# Editing a minibinder against a bacterial tyrosine phosphatase

The target is a bacterial protein-tyrosine-phosphatase, a kind of enzyme that removes phosphate from phosphotyrosine.

Target sequence: MASEPALSVCFVCLGNICRSPTAEGVFIHLVEAAGLSGRVRIDSAGTGGWHAGERADRRARLEGQRRGIALPSLAREVQPEDFADFDWLLAMDRANLRDLEAMAPAGARAKLALFRSFDPQAPEGAEVPDPYYGGDEGFAEVFDMCEAAAAGLLERLRPELER

Starting minibinder, 84 residues: SEAEMLATLAKYERFFEQHQERIAAFFESPYKDSPEQYDIMRDDYRLFVNHFEEKLKASKVNPKVHKKYQALFDEIKKVLAEIE

Backbone model:
Amino acid sequence: MASEPALSVCFVCLGNICRSPTAEGVFIHLVEAAGLSGRVRIDSAGTGGWHAGERADRRARLEGQRRGIALPSLAREVQPEDFADFDWLLAMDRANLRDLEAMAPAGARAKLALFRSFDPQAPEGAEVPDPYYGGDEGFAEVFDMCEAAAAGLLERLRPELER
Amino acid sequence: SEAEMLATLAKYERFFEQHQERIAAFFESPYKDSPEQYDIMRDDYRLFVNHFEEKLKASKVNPKVHKKYQALFDEIKKVLAEIE
Repeated sequence: MASEPALSVCFVCLGNICRSPTAEGVFIHLVEAAGLSGRVRIDSAGTGGWHAGERADRRARLEGQRRGIALPSLAREVQPEDFADFDWLLAMDRANLRDLEAMAPAGARAKLALFRSFDPQAPEGAEVPDPYYGGDEGFAEVFDMCEAAAAGLLERLRPELER
Repeated sequence: SEAEMLATLAKYERFFEQHQERIAAFFESPYKDSPEQYDIMRDDYRLFVNHFEEKLKASKVNPKVHKKYQALFDEIKKVLAEIE
């Protein structure tokens, strides 16, 4: 019998086709491997809307395939409702975080943070750099960063997820 | 409302700034000499331009605000012309 979600997390980047879908797919994979499917609602979105309706970038999807991680989501723009609907909105970089802070209504439920702040091995203020204008190696680096930060996020959230 | 339209404009001003930074970084990178990577950068920017143009059209209902949208669009188009 599936339990209702205890928490909700949305990963946010600019376009929602490279970084935030990768973070989403990686975290889904880790949550499933931990036997916690259904305990956390996981989504991703973009601060900008010009890619809405698109699949994740083909290069991100190919790297996911190499790692056994699906990236099925379609791009969407962050909405005001997200600040009430999610416990966490996790930004890929400081520009994303600044934009979320500017969008957030007073008294919003969601906590805003840099995603890599959950990676205990990352330096303070670490970001997931935008791979879009670069080559394939940038996408592999994004996956590595997302795996480390997602593992840390899962450990941070695990006590609440297992109650 | 006028306030909502101005907030949207401010958001797009920040997006434009982010694109200018990304394009500048691209031209400092080894990828600037790759036709494929150049096309990816230009096409992404063009998609942003087209998206803002829809906001510009919607702004016509308020002429003062529309004038501000047009000014931003003119700056956005200058960058497109430089990379097209």

All structures and binding outcomes described here come from computation, and none has been measured.

The target's site consists mostly of loops. One presents Trp50, and another carries Tyr132 and Tyr133, followed by Gly134 and Gly135. Charged target residues, including Arg59, Glu77, Asp99 and Asp130, lie nearby. The binder meets this surface with two helices and the loop between them. Each variant makes one edit to the parent, meaning the best design so far.

## 1. H19F

Against the target, H19F makes for a better predicted binder. Binder His19, in helix 1, rests against target Trp50, and Phe19 keeps that partner. The gain probably reflects the character of the contact: phenylalanine offers the indole a fully nonpolar ring, with no nitrogens that must shed water on burial. This variant becomes the parent.

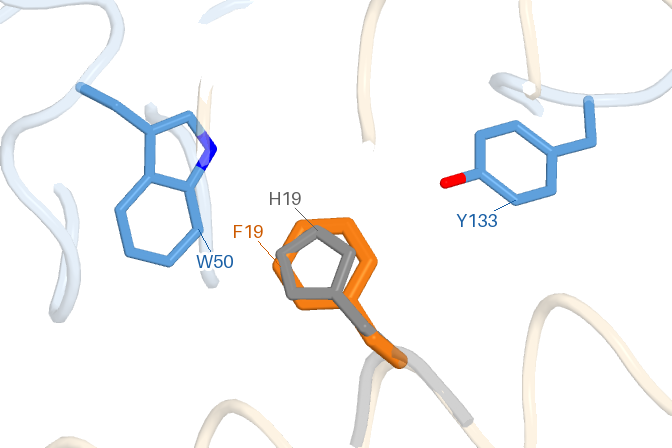
H19F beside target Trp50 and Tyr133, with the old side chain in gray, the new one in orange and target residues in blue. Dashes in these pictures mark polar contacts in a single prediction; the text follows the consensus of the predictions, so the two can differ.

## 2. F19L

With F19L, predicted affinity stays about where it is. Leucine lies against target Trp50 as phenylalanine does, suggesting that a nonpolar side chain need not be aromatic to serve here. Elsewhere, binder Glu17 gains a salt bridge to target Arg98, while binder Arg22 presses against target Asp130 but nears the like charge of target Arg19. The parent keeps Phe19.

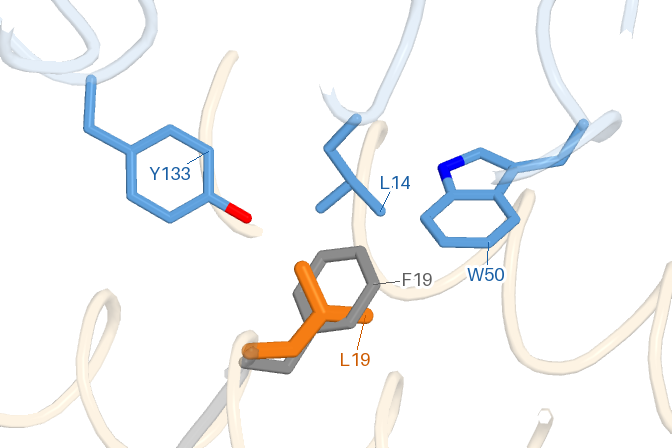
F19L with target Leu14, Trp50 and Tyr133.

## 3. M41T

It seems that M41T, placed in the parent, is highly unfavorable to predicted binding. Binder Met41, in helix 2, leans on target Tyr133. The variant cannot be positioned reliably on the target, so the contacts of Thr41 are unknown. Plausibly, a short, polar, beta-branched residue cannot replace methionine's long nonpolar reach. Met41 stays.

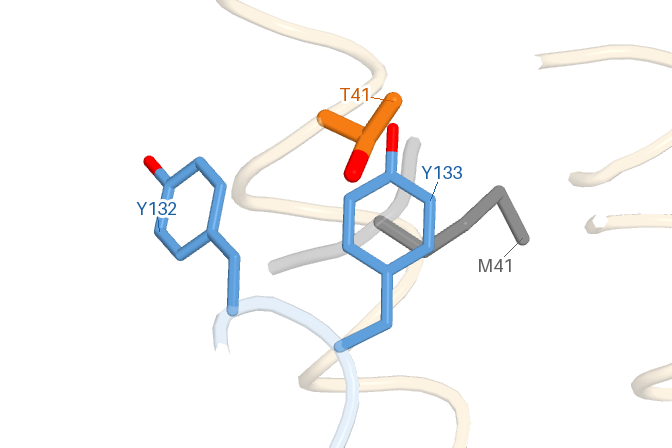
M41T, laid onto the parent's pose, with target Tyr132 and Tyr133.

## 4. H51R

H51R makes for a far worse binder in the prediction. The binder's His51, in helix 2, sits against target Trp50. Arginine keeps that contact, touches target Gly49 and adds a salt bridge to target Glu77. These contacts do not explain the loss, a reminder that an extra salt bridge need not improve a design. The edit is dropped.

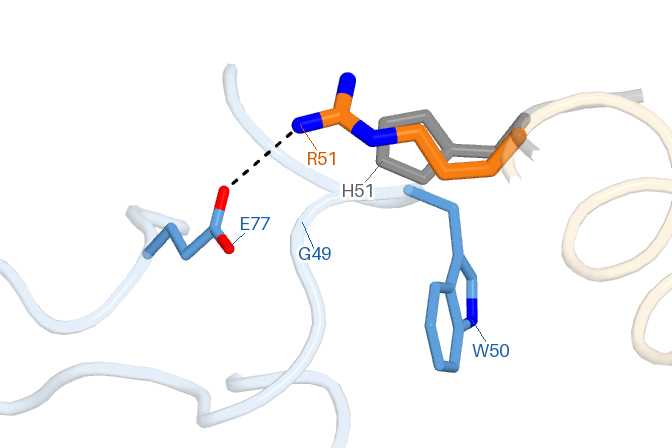
H51R with target Gly49, Trp50 and Glu77.

## 5. H51N

With H51N, affinity for the target is expected to decrease. Asn51 still touches target Trp50, but its small amide offers less surface than a ring. Since arginine also loses ground here, histidine's compact aromatic shape may be what suits the tryptophan. The parent retains His51.

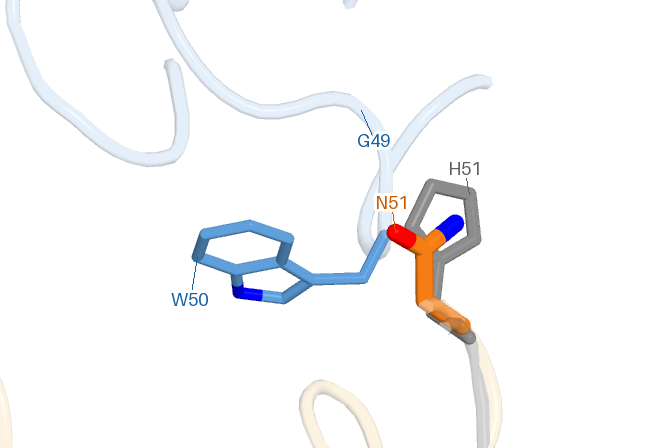
H51N beside target Gly49 and Trp50.

## 6. Q37N

Placed in the parent, Q37N appears favorable to modelled binding. Binder Gln37, in helix 2, hydrogen-bonds to the backbone of target Gly134. Asparagine, one methylene shorter, bonds to the backbones of both Tyr133 and Gly134. The shorter side chain probably sets its amide at a better distance from this loop and has less flexibility to lose. The new parent carries H19F and Q37N.

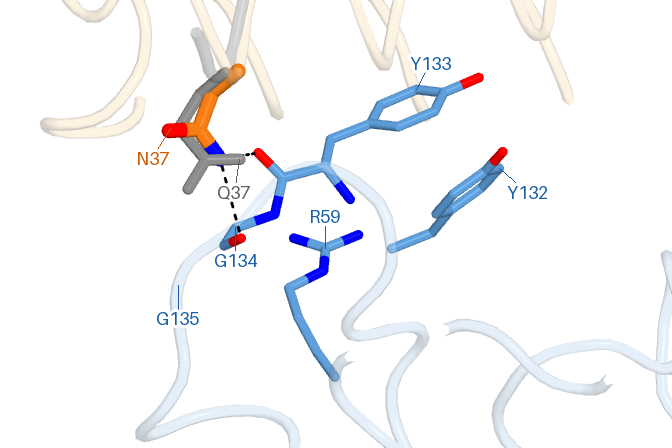
Q37N with target Arg59, Tyr132, Tyr133, Gly134 and Gly135.

## 7. K11M

Against the target, K11M makes for an essentially unchanged predicted binder. Binder Lys11, in helix 1, forms a salt bridge with target Glu77 and contacts target Met103. Methionine keeps only the latter contact. Either the salt bridge is worth little, as is common near solvent, or nonpolar packing compensates for it. Lys11 is kept.

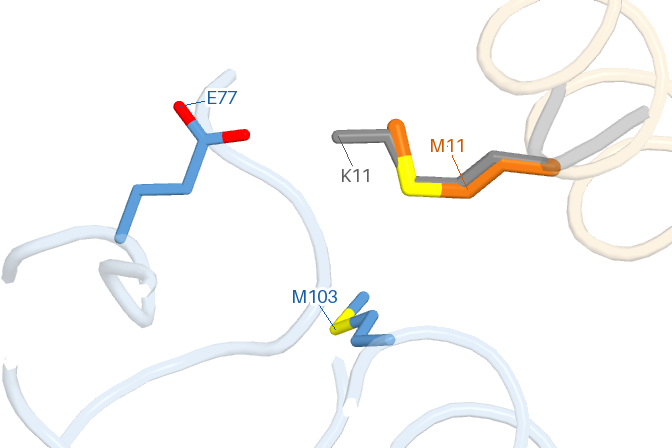
K11M with target Glu77 and Met103.

## 8. Q18M

With Q18M, computed affinity falls sharply. Binder Gln18, in helix 1, touches target Ala95 and hydrogen-bonds to target Asp99. Methionine cannot donate that bond and turns to target Leu14 instead.

Other contacts shift too. Binder Arg22 leaves Leu14, binder Lys11 leaves target Met103, and binder Asn37 loses its bond to target Tyr133. New polar contacts, including a salt bridge from binder Glu36 to target Arg58, evidently do not compensate. The amide may help hold the interface in register, and the parent keeps it.

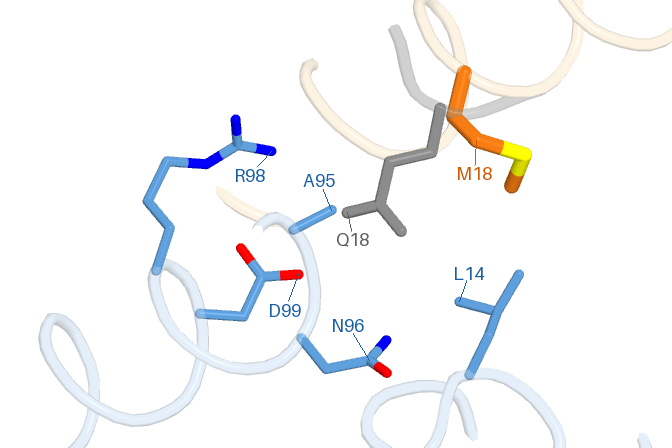
Q18M among target Leu14, Ala95, Asn96, Arg98 and Asp99.

## 9. R14A

It seems that R14A is inconsequential for predicted binding. Binder Arg14, in helix 1, forms a salt bridge with target Asp99 but also lies against the positively charged target Arg98. Alanine only grazes Asp99. Attraction and repulsion disappear together and may roughly cancel. The parent is unchanged.

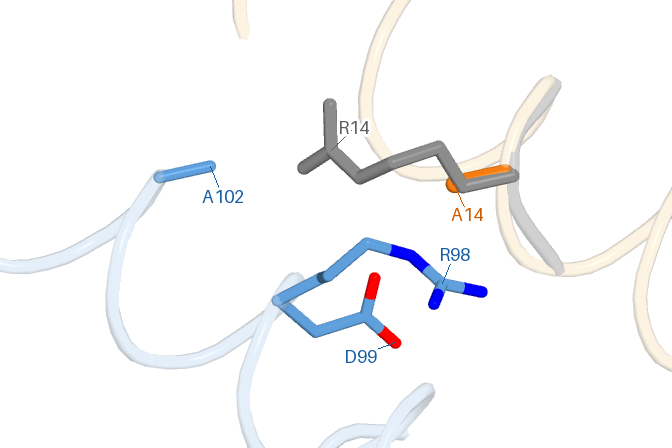
R14A near target Arg98, Asp99 and Ala102.

## 10. I40M

I40M makes for a worse modelled binder. Binder Ile40, in helix 2, rests on target Tyr132, whereas methionine contacts target Arg59. The likely cost is trading a compact hydrophobic fit against an aromatic ring for a looser contact between two flexible side chains. Ile40 stays.

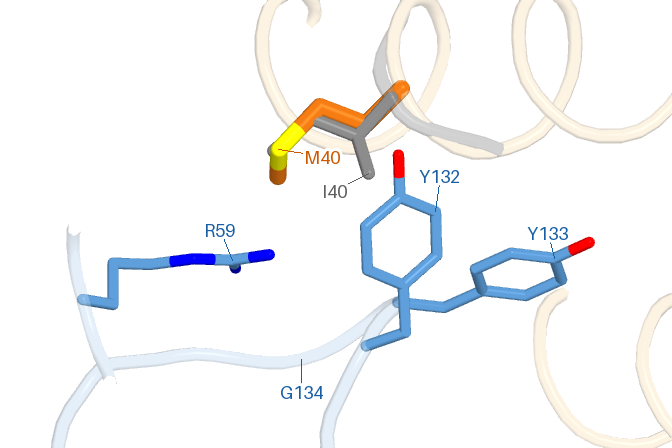
I40M with target Arg59, Tyr132, Tyr133 and Gly134.

## 11. Y31I

With Y31I, affinity is predicted to decrease. From the binder's connecting loop, Tyr31 lies across target Gly134 and Gly135, hydrogen-bonding to the Gly135 backbone and to target Glu137. Isoleucine keeps only the Gly134 contact, and binder Asn37 loses both of its bonds to the target backbone. Glycines leave the main chain accessible, which probably suits a flat ring with a polar tip. The edit is not carried forward.

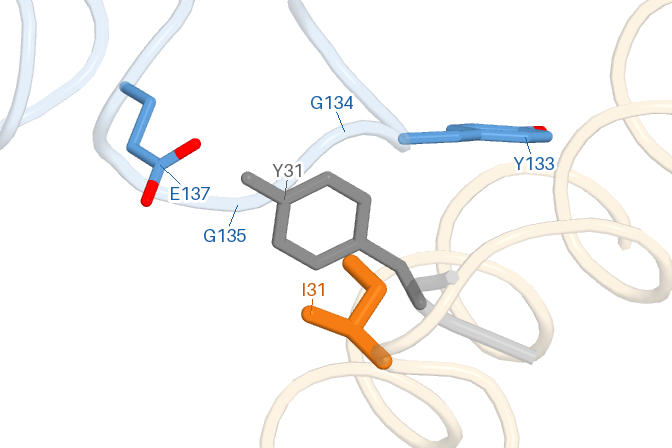
Y31I with target Tyr133, Gly134, Gly135 and Glu137.

## 12. F19R

In the parent, F19R appears strongly unfavorable to computed binding. Arginine gives up phenylalanine's contact with target Trp50 for a salt bridge to target Asp130, already a partner of binder Arg22. Binder Gln18 loses its bond to target Asp99, and binder Lys11 and Arg22 lose packing contacts, although hydrogen bonds appear elsewhere. Taken with histidine and leucine, this suggests that position 19 does best giving Trp50 nonpolar cover. Phe19 remains.

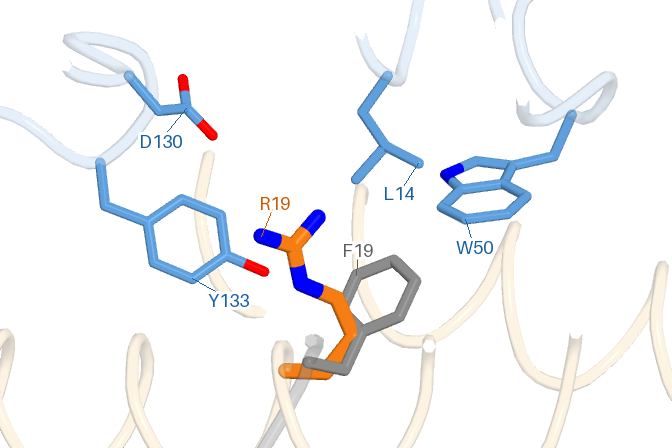
F19R with target Leu14, Trp50, Asp130 and Tyr133.

## 13. M41V

Against the target, M41V makes for a much worse predicted binder. Valine still touches target Tyr133, as methionine does, and the only contact lost is the bond from binder Tyr31 to the target Gly135 backbone. That hardly explains so large a drop. Valine and threonine are both short and beta-branched, so reduced reach or a poorer fit to the helix may underlie both results. The parent keeps Met41.

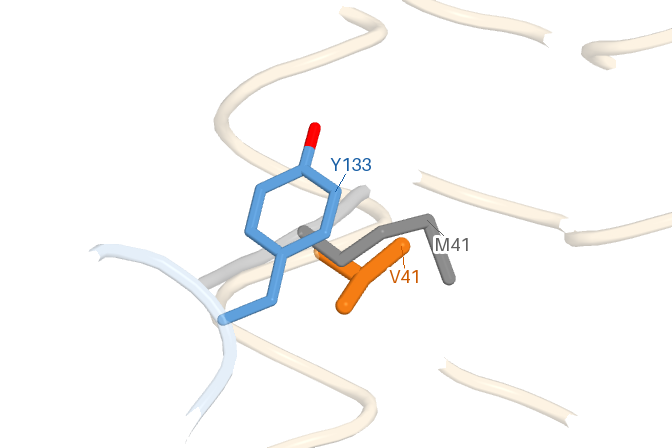
M41V beside target Tyr133.

## 14. I40D

With I40D, affinity is expected to drop steeply. Aspartate forms a salt bridge with target Arg59, but isoleucine's contact with target Tyr132 is gone, and binder Asn37 loses both bonds to the target backbone. Both replacements at position 40 abandon Tyr132 for Arg59, pointing to the tyrosine as the more valuable partner. The lost bonds and the cost of desolvating a carboxylate may explain why aspartate fares worse than methionine. Ile40 is retained.

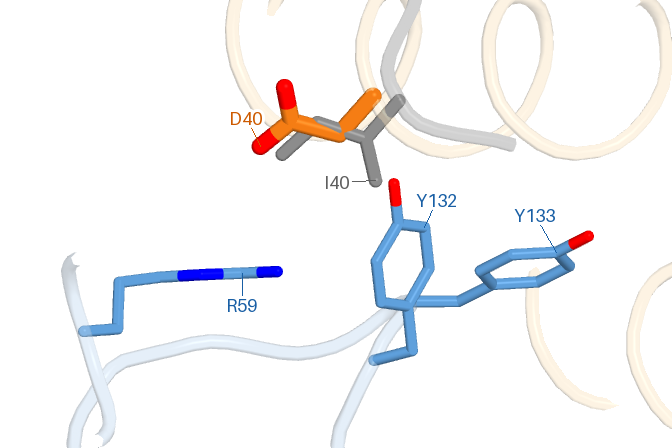
I40D with target Arg59, Tyr132 and Tyr133.

## 15. N37E

It seems that N37E, placed in the parent, is very unfavorable to predicted binding. Where asparagine bonds to the backbone of target Tyr133 and Gly134, glutamate merely brushes target Arg59, Gly134 and Gly135. Binder Tyr31 also loses its bond to Gly135, and binder Lys11 and Arg22 lose packing contacts. A carboxylate cannot donate hydrogen bonds to backbone carbonyls, which probably explains why both amides do better. Asn37 stays.

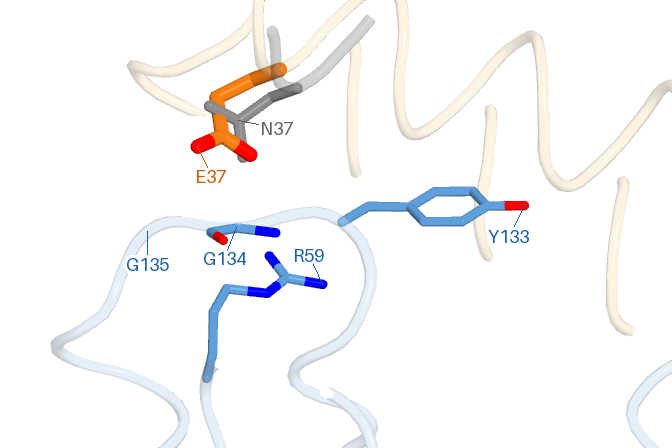
N37E with target Arg59, Tyr133, Gly134 and Gly135.

## The resulting design

The best design is variant 6, carrying H19F and Q37N. It is predicted to bind far better than the starting design, and its interface is modelled with confidence.

Final sequence: SEAEMLATLAKYERFFEQFQERIAAFFESPYKDSPENYDIMRDDYRLFVNHFEEKLKASKVNPKVHKKYQALFDEIKKVLAEIE

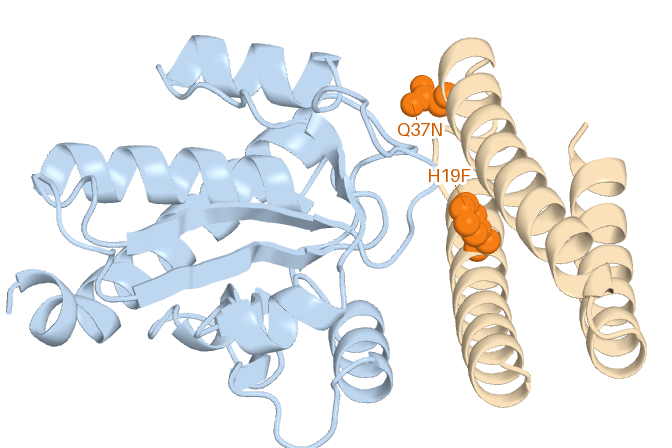
The whole final complex, with the target in pale blue, the binder in pale orange and the side chains changed by H19F and Q37N as orange spheres.

## What this target wants from a binder

Around target Trp50, the predictions favor phenylalanine or leucine at binder position 19, and histidine over arginine or asparagine at 51. Along the target loop from Tyr132 to Gly135, they favor isoleucine at binder position 40, methionine's long unbranched chain at 41, a short amide at 37 and tyrosine at 31. At position 18 they prefer glutamine, which can hydrogen-bond to target Asp99.

Binder positions 11 and 14 each tolerate the one uncharged replacement tried. Binder Phe15, Arg22, Phe26, Asp44, Leu47 and Phe48 also contact the target, but their importance is untested.

The predictions argue against short beta-branched residues at 41, a negative charge at 37 or 40, and nonpolar replacements that remove the hydrogen bonds at 18 or 31. They also discourage trading a fit against the target's aromatic rings for a charge pair: Arg19 and Asp40 in the binder each make that trade, and each is predicted to bind far worse.